# Substitutions in a minibinder against thymidylate kinase

The target was thymidylate kinase from Pseudomonadota.

Target sequence: MSRPGLFISFEGIDGAGKSSHVEGLAAAFRAQGRRVTVSREPGGTPLAEKLRALLLAERMDALTESLLIFAARRDHLRQVIEPALARGDVVLCDRFTDSTFAYQGAGRGFDHETLSILERMTNTAAAHKDGLLPEPELTLWFDLAPELAAERMAGAAHRPDRFEAQPVEFFRRVARGYADRAAAAPRRIVRIDAAQECHRVRQQLRDALVCKGWLAPMVTPQGGAQ

Starting binder sequence: MKEEDRKEIKKLLKELLEYIDNEDFEEAEKVFDELIDKVYELIENTDDKEEAPELQYLLVKYYDFFVYERNFGSSGRKRFFF

Structure prediction before any mutation:
Amino acid sequence: MSRPGLFISFEGIDGAGKSSHVEGLAAAFRAQGRRVTVSREPGGTPLAEKLRALLLAERMDALTESLLIFAARRDHLRQVIEPALARGDVVLCDRFTDSTFAYQGAGRGFDHETLSILERMTNTAAAHKDGLLPEPELTLWFDLAPELAAERMAGAAHRPDRFEAQPVEFFRRVARGYADRAAAAPRRIVRIDAAQECHRVRQQLRDALVCKGWLAPMVTPQGGAQ
Amino acid sequence: MKEEDRKEIKKLLKELLEYIDNEDFEEAEKVFDELIDKVYELIENTDDKEEAPELQYLLVKYYDFFVYERNFGSSGRKRFFF
Repeated sequence: MSRPGLFISFEGIDGAGKSSHVEGLAAAFRAQGRRVTVSREPGGTPLAEKLRALLLAERMDALTESLLIFAARRDHLRQVIEPALARGDVVLCDRFTDSTFAYQGAGRGFDHETLSILERMTNTAAAHKDGLLPEPELTLWFDLAPELAAERMAGAAHRPDRFEAQPVEFFRRVARGYADRAAAAPRRIVRIDAAQECHRVRQQLRDALVCKGWLAPMVTPQGGAQ
Repeated sequence: MKEEDRKEIKKLLKELLEYIDNEDFEEAEKVFDELIDKVYELIENTDDKEEAPELQYLLVKYYDFFVYERNFGSSGRKRFFF
């Protein structure tokens, strides 16, 4: 029996720990016989990786940055995500369109309506077709307090006592942007408390997927060890 | 931002990308630390209220880039401290 593809995205501010959980969920799906495609944005294709390098290396205004991000997203959708879903893969994607609204929109103050237009253009399967490119069926939002995210970033950079240099207000805007996205899409976006210990975060993630019917409950003997 | 600072950042980014392409993540991390230190120095020395937020965005962008490259730059899992 072929199983339909699943498109799952991972979102959150830097320092939230989401990347380490992508591989754990990939392993869980593979253990149940699913083929899994793990990817990330911006990136995931030869063209998108080149665009990612340009986004890093060049200074640019917010519109130019957004255009390049959506160009990379379009190529990634067409070359990787759409084909993987068509063959029944579970696609686990580290960042997607919610990141652009949170970071470029809320964080950098770029115009939300313009981002919405770019999203619609990017999702068009063809110029004159009714079809749309895939969107995530589930988004796992790793919610972390902006101050804690800044502390974790400062610690990694060995600069923990440079409070005035920390981008705390930027992270506050990004966190508000994610919260707004979640409020607008409560069936799609599931909040994960990223301040929890790693094993509790894993349990919360797994519970969300079990609730959707996409992962089986734990195969360990029953007995309330959970 | 002064031209000499812009050139230094561009040089460090080029070095970072080269080490990442070669999967030399130990050296990449050293260059990344140097890059981040330079951006912090620029934030601390600027009097321009409009420049400091843009420099802080560079911190976020460079940090996000390196975390993802460390985690997805090769076939194996990598630990990266937050």

All structures and effects on binding described here were computed rather than measured, and may be mistaken.

## The second helix, third helix and tail

In step 1, Ile36Arg + Arg77Phe + Phe81His scored above the starting design and became the current lead. In the binder's second helix, Ile36 had only grazed target Ala157, whereas arginine hydrogen-bonded to the backbone of target Met153. In the tail, Phe77 settled against target Gly44, where arginine had found no stable partner. Position 81 made no lasting contact with either side chain. The new contacts may have helped, but no single substitution could be credited.

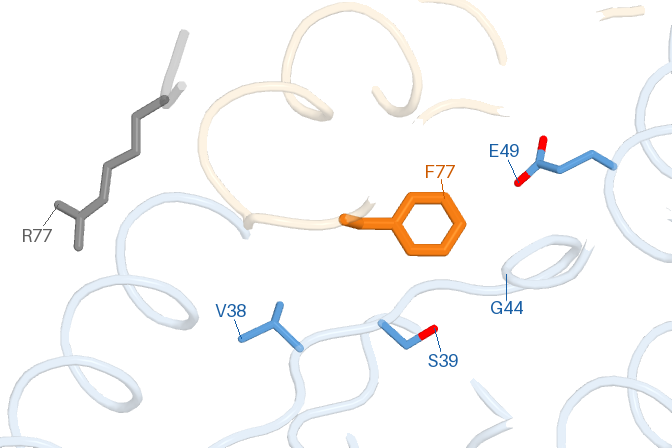
Arg77Phe near target Val38, Ser39, Gly44 and Glu49, with the old binder laid onto the new pose (old side chain gray, new orange, target blue). Each close-up shows one of several predicted models, with close polar atoms joined by dashes; the discussion ignores those that don't recur across predictions.

In step 2, Gln56Ile scored level with the current lead and was not kept. This third-helix glutamine had hydrogen-bonded to the backbone of target Ala165 and Gln166, while isoleucine lay against target Gln166, Pro167 and Phe170. Nonpolar packing apparently offset the lost bonds.

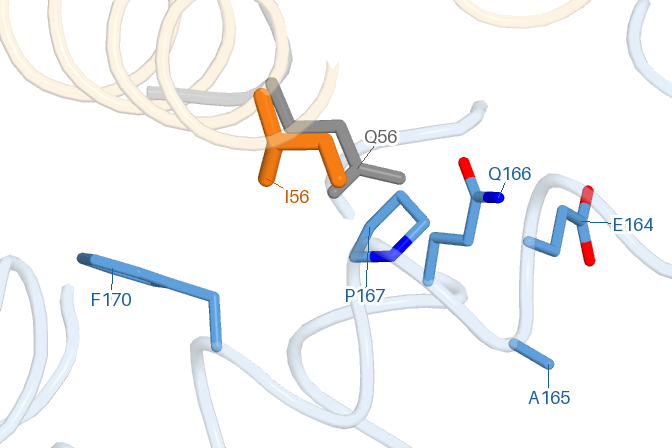
Gln56Ile beside target Ala165, Gln166, Pro167 and Phe170.

Step 3, Asp37Tyr + Leu59Met, scored below the current lead. Binder Asp37 had formed a salt bridge with target Arg162, and tyrosine found no replacement contact. Met59 touched target Met153 as leucine had. The lost charge pair was a plausible cause, although the binder also shifted on the target.

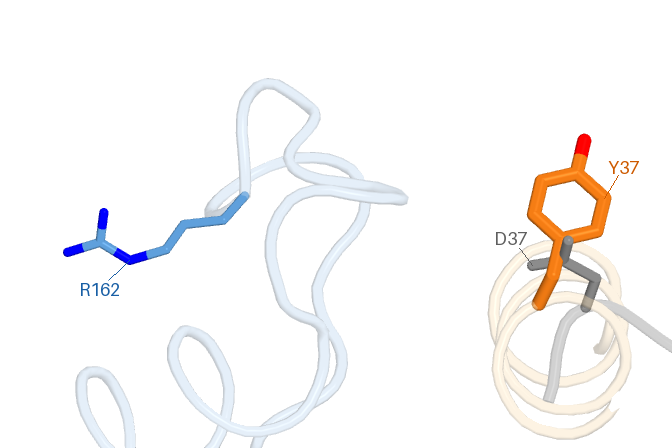
Asp37Tyr with target Arg162.

Asp37Gln + Phe65Leu, in step 4, also fell below the current lead. Neutral glutamine again gave up the bridge to target Arg162. In the third helix, Phe65 had covered target Arg52 and Leu56, but the smaller leucine reached only Leu56. Steps 3 and 4 together suggested a preference for an acid at 37, though neither isolated it.

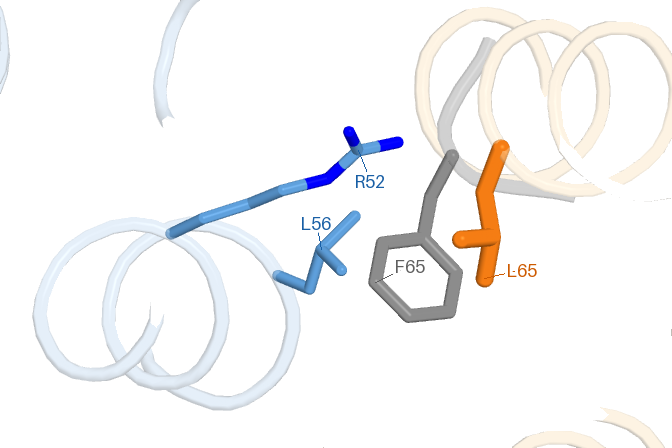
Phe65Leu beside target Arg52 and Leu56.

Step 5, Phe80Tyr, left the score essentially unchanged and was set aside. The tail's ring still rested on target Thr45, Pro46 and Glu49 and now also met Gly44, so the hydroxyl seemed tolerated without being useful.

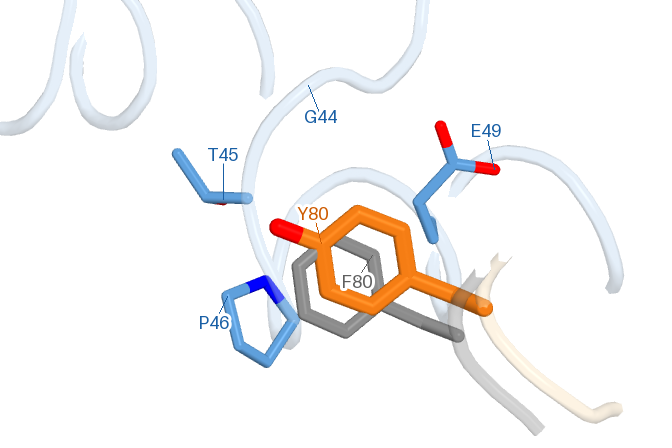
Phe80Tyr against target Gly44, Thr45, Pro46 and Glu49.

## Polar positions along the helices

In step 6, Asp64Leu + Tyr68Phe scored below the current lead. Replacing binder Asp64 removed a like-charge approach to target Asp14 and added packing on target Tyr103. Tyr68 had lain against target Arg40 and Arg52, but phenylalanine retained only Arg40. Stripping polar groups from the third helix probably suited this highly charged region poorly.

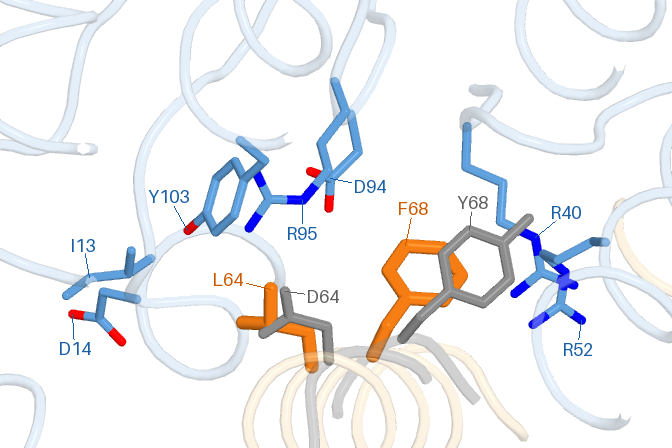
Asp64Leu + Tyr68Phe among target Asp14, Arg40, Arg52, Arg95 and Tyr103.

Glu54Leu, the only substitution in step 7, scored below the current lead. Near the start of the third helix, Glu54 had formed a salt bridge with target Arg108, while leucine merely brushed target Arg59 and Arg108. Salt bridges gained elsewhere did not compensate, suggesting that this charge pair mattered.

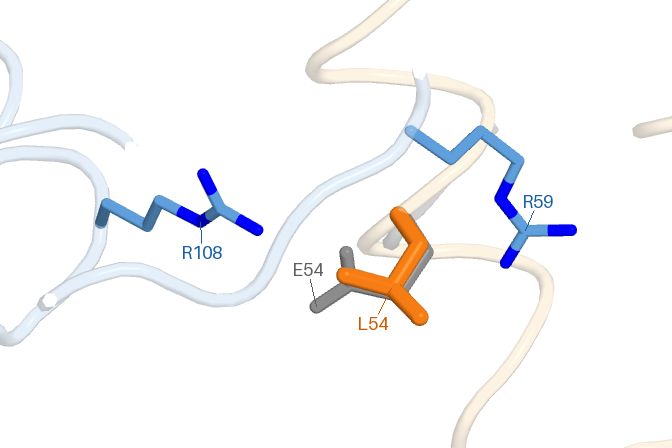
Glu54Leu near target Arg59 and Arg108.

Step 8, Glu44Lys + Glu54Asp + Tyr57Gln, scored far below the current lead. The binder could not be placed reliably, so only its former contacts were informative. Glu44 had paired with target Arg162, which lysine would be expected to repel, and a shorter acid at 54 might not reach target Arg108. Tyr57 had hydrogen-bonded to target Glu65 and Gln104 and rested on Arg108 and Phe170, a dual role glutamine would struggle to fill. Any of these could have contributed.

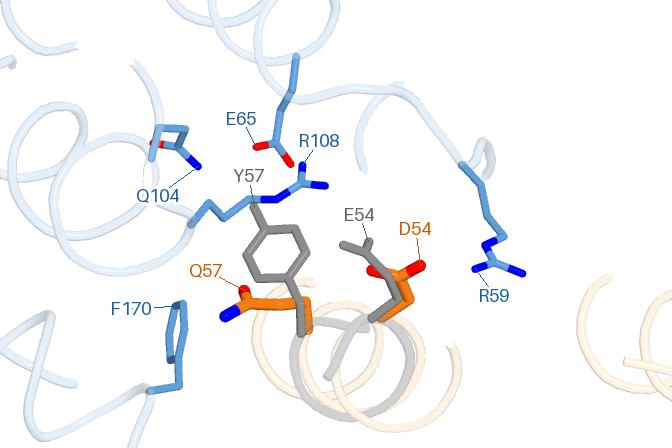
Tyr57Gln and Glu54Asp laid onto the earlier design's pose, near target Glu65, Gln104, Arg108 and Phe170.

In step 9, Glu54Leu + Asn71Gln came in below the current lead. Leu54 again forfeited the bridge to target Arg108. Toward the other end of the helix, Gln71 still touched target Ser19 but lacked asparagine's hydrogen bond to it. Since Glu54Leu had been unfavorable alone, the effect of Gln71 remained unclear.

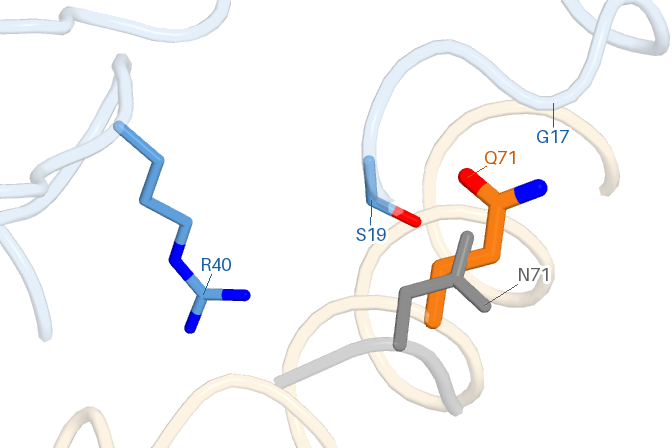
Asn71Gln near target Gly17, Ser19 and Arg40.

Step 10, Glu44Gln, roughly matched the current lead and was not retained. This second-helix glutamate had paired with target Arg162 while sitting close to the acidic Asp161. Glutamine hydrogen-bonded to the Asp161 backbone instead. Losing both an attraction and a repulsion may have evened out.

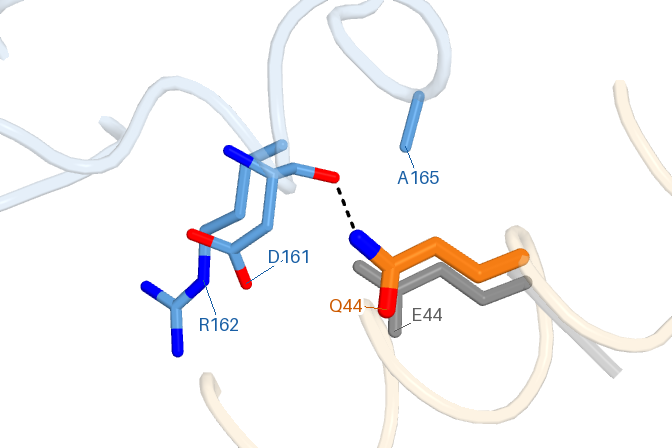
Glu44Gln beside target Asp161, Arg162 and Ala165.

## Around target Arg52 and Met153

In step 11, Arg36Lys + Tyr68Glu scored above the current lead and replaced it. Lys36 kept the hydrogen bond to the backbone of target Met153 and added one to that of Ala154. Glu68 exchanged tyrosine's packing on target Arg40 and Arg52 for salt bridges with Arg52 and Arg95. These attractions apparently outweighed its closeness to target Asp14.

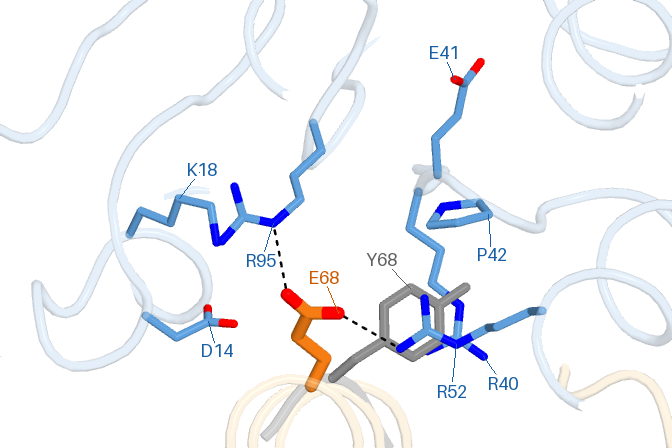
Tyr68Glu among target Asp14, Lys18, Arg40, Arg52 and Arg95.

The reversal Lys36Arg, in step 12, scored on a par with the current lead, and lysine stayed. Both long, basic side chains donated hydrogen bonds to the backbone of target Met153 and Ala154. Their equivalence pointed to binder Glu68 as the source of the previous gain.

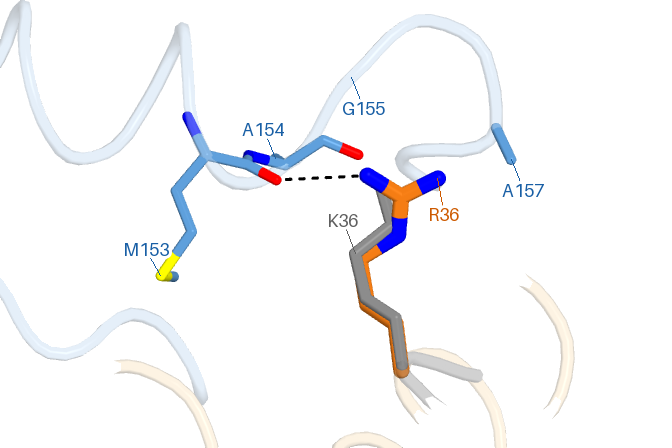
Lys36Arg beside target Met153, Ala154, Gly155 and Ala157.

Step 13, Phe65Tyr + Phe80Tyr, made no clear difference to the score and was not adopted. Binder Tyr65 preserved the packing on target Arg52 and Leu56. Tyr80 stayed on target Pro46 and Glu49, though it lost Thr45. Either aromatic residue seemed adequate at both positions.

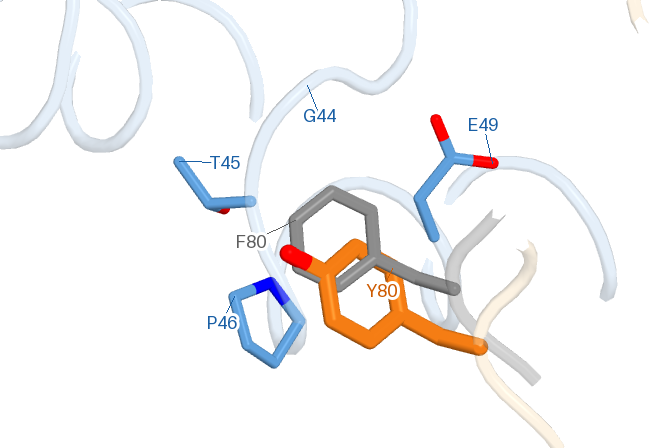
Phe80Tyr near target Gly44, Thr45, Pro46 and Glu49.

## The target strand at Arg40 and the flanking contacts

With Phe72Trp, step 14 scored above the current lead and was carried forward. At the end of the third helix, phenylalanine had touched only target Arg40, whereas tryptophan extended along the strand over Val38, Ser39 and Arg40. Binder Leu17 also gained contact with target Ala53, and binder Phe77 with target Glu23. The broader ring probably covered the strand more fully.

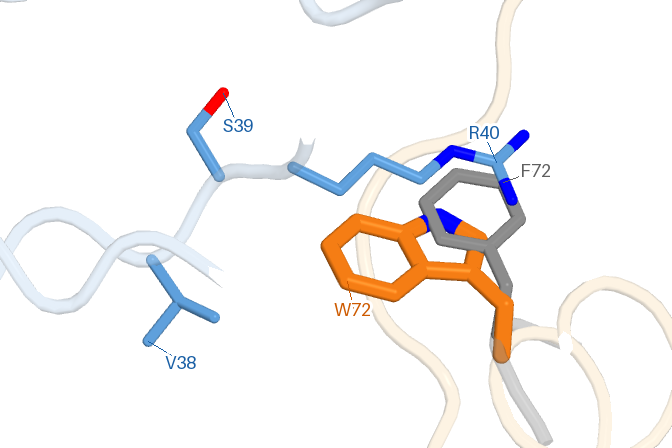
Phe72Trp against target Val38, Ser39 and Arg40.

In step 15, Lys36Arg + Glu69Thr dropped far below the current lead. Arg36 still bonded to the backbone of target Met153, but only packed on Ala154. Third-helix Glu69 had formed salt bridges with target Arg40 and Arg52, despite the nearby target Glu49. Short, neutral threonine kept only a hydrogen bond to Arg52, and some first-helix packing was lost as well. Because Lys36Arg had been neutral in step 12, losing the acid at 69 was the likelier cause.

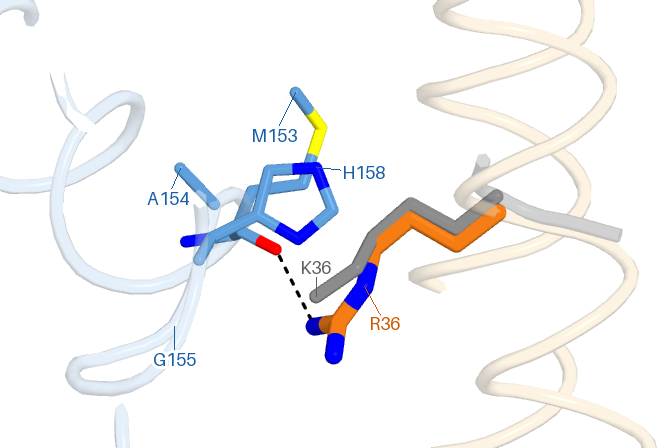
Lys36Arg near target Met153, Ala154, Gly155 and His158.

Step 16, Glu44Gly + Lys61Met + Phe80Tyr, scored about even with the current lead and was not kept. Gly44 of the binder lost both the bridge to target Arg162 and the repulsion from Asp161, echoing step 10. Lys61 had hydrogen-bonded to the backbone of target Leu55 and Glu58, while methionine packed on target Tyr103 instead. Tyr80 retained its packing and bonded to the backbone of target Gly44. Gains and losses may have cancelled.

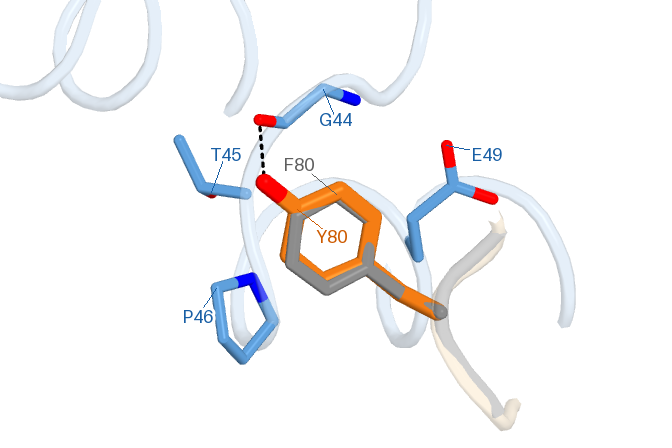
Phe80Tyr with target Gly44, Thr45, Pro46 and Glu49.

## The final design

The best design was that of step 14, which carried Ile36Lys + Tyr68Glu + Phe72Trp + Arg77Phe + Phe81His. It scored far above the starting design, and its interface was predicted with confidence.

Final binder sequence: MKEEDRKEIKKLLKELLEYIDNEDFEEAEKVFDELKDKVYELIENTDDKEEAPELQYLLVKYYDFFVEERNWGSSGFKRFHF

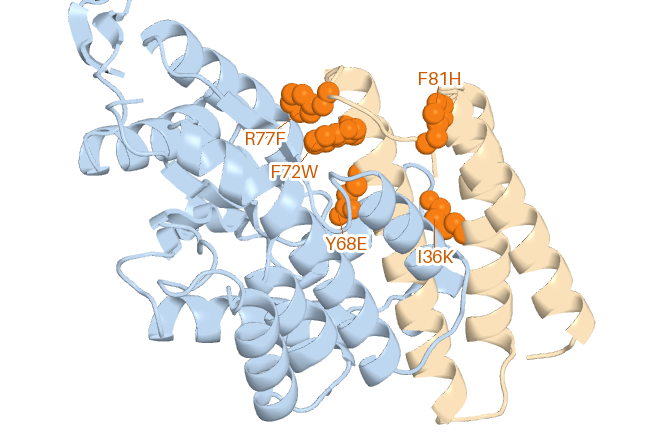
The final complex, with the target pale blue, the binder pale orange and side chains that differ from the start as orange spheres.

## What the target favored

The predictions favored binder acids facing the target's arginines: Glu54 with Arg108, Glu68 with Arg52 and Arg95, Glu69 with Arg40 and Arg52, and, less certainly, Asp37 with Arg162. Position 44, beside target Asp161, did not appear to need its charge.

They also favored a broad ring at binder position 72, with tryptophan over target Val38 to Arg40. Phenylalanine or tyrosine served at 65 and 80, and lysine or arginine at 36 reached the backbone of target Met153. The final model also relied on binder Tyr57 against target Glu65, Gln104 and Phe170, and on binder Phe77 against target Val22, Glu23 and Val38, though neither was varied alone. Binder Leu13 and Leu17 on target Leu56, and binder Val60 on target Pro167, Phe170 and Phe171, supplied nonpolar packing but were never substituted.

The clearest changes to avoid were those that removed the acid at 54 or 69. Combinations that neutralized Asp37, made 64 and 68 nonpolar, or put lysine at 44 while shortening Glu54 and removing the Tyr57 ring were also predicted to be unfavorable.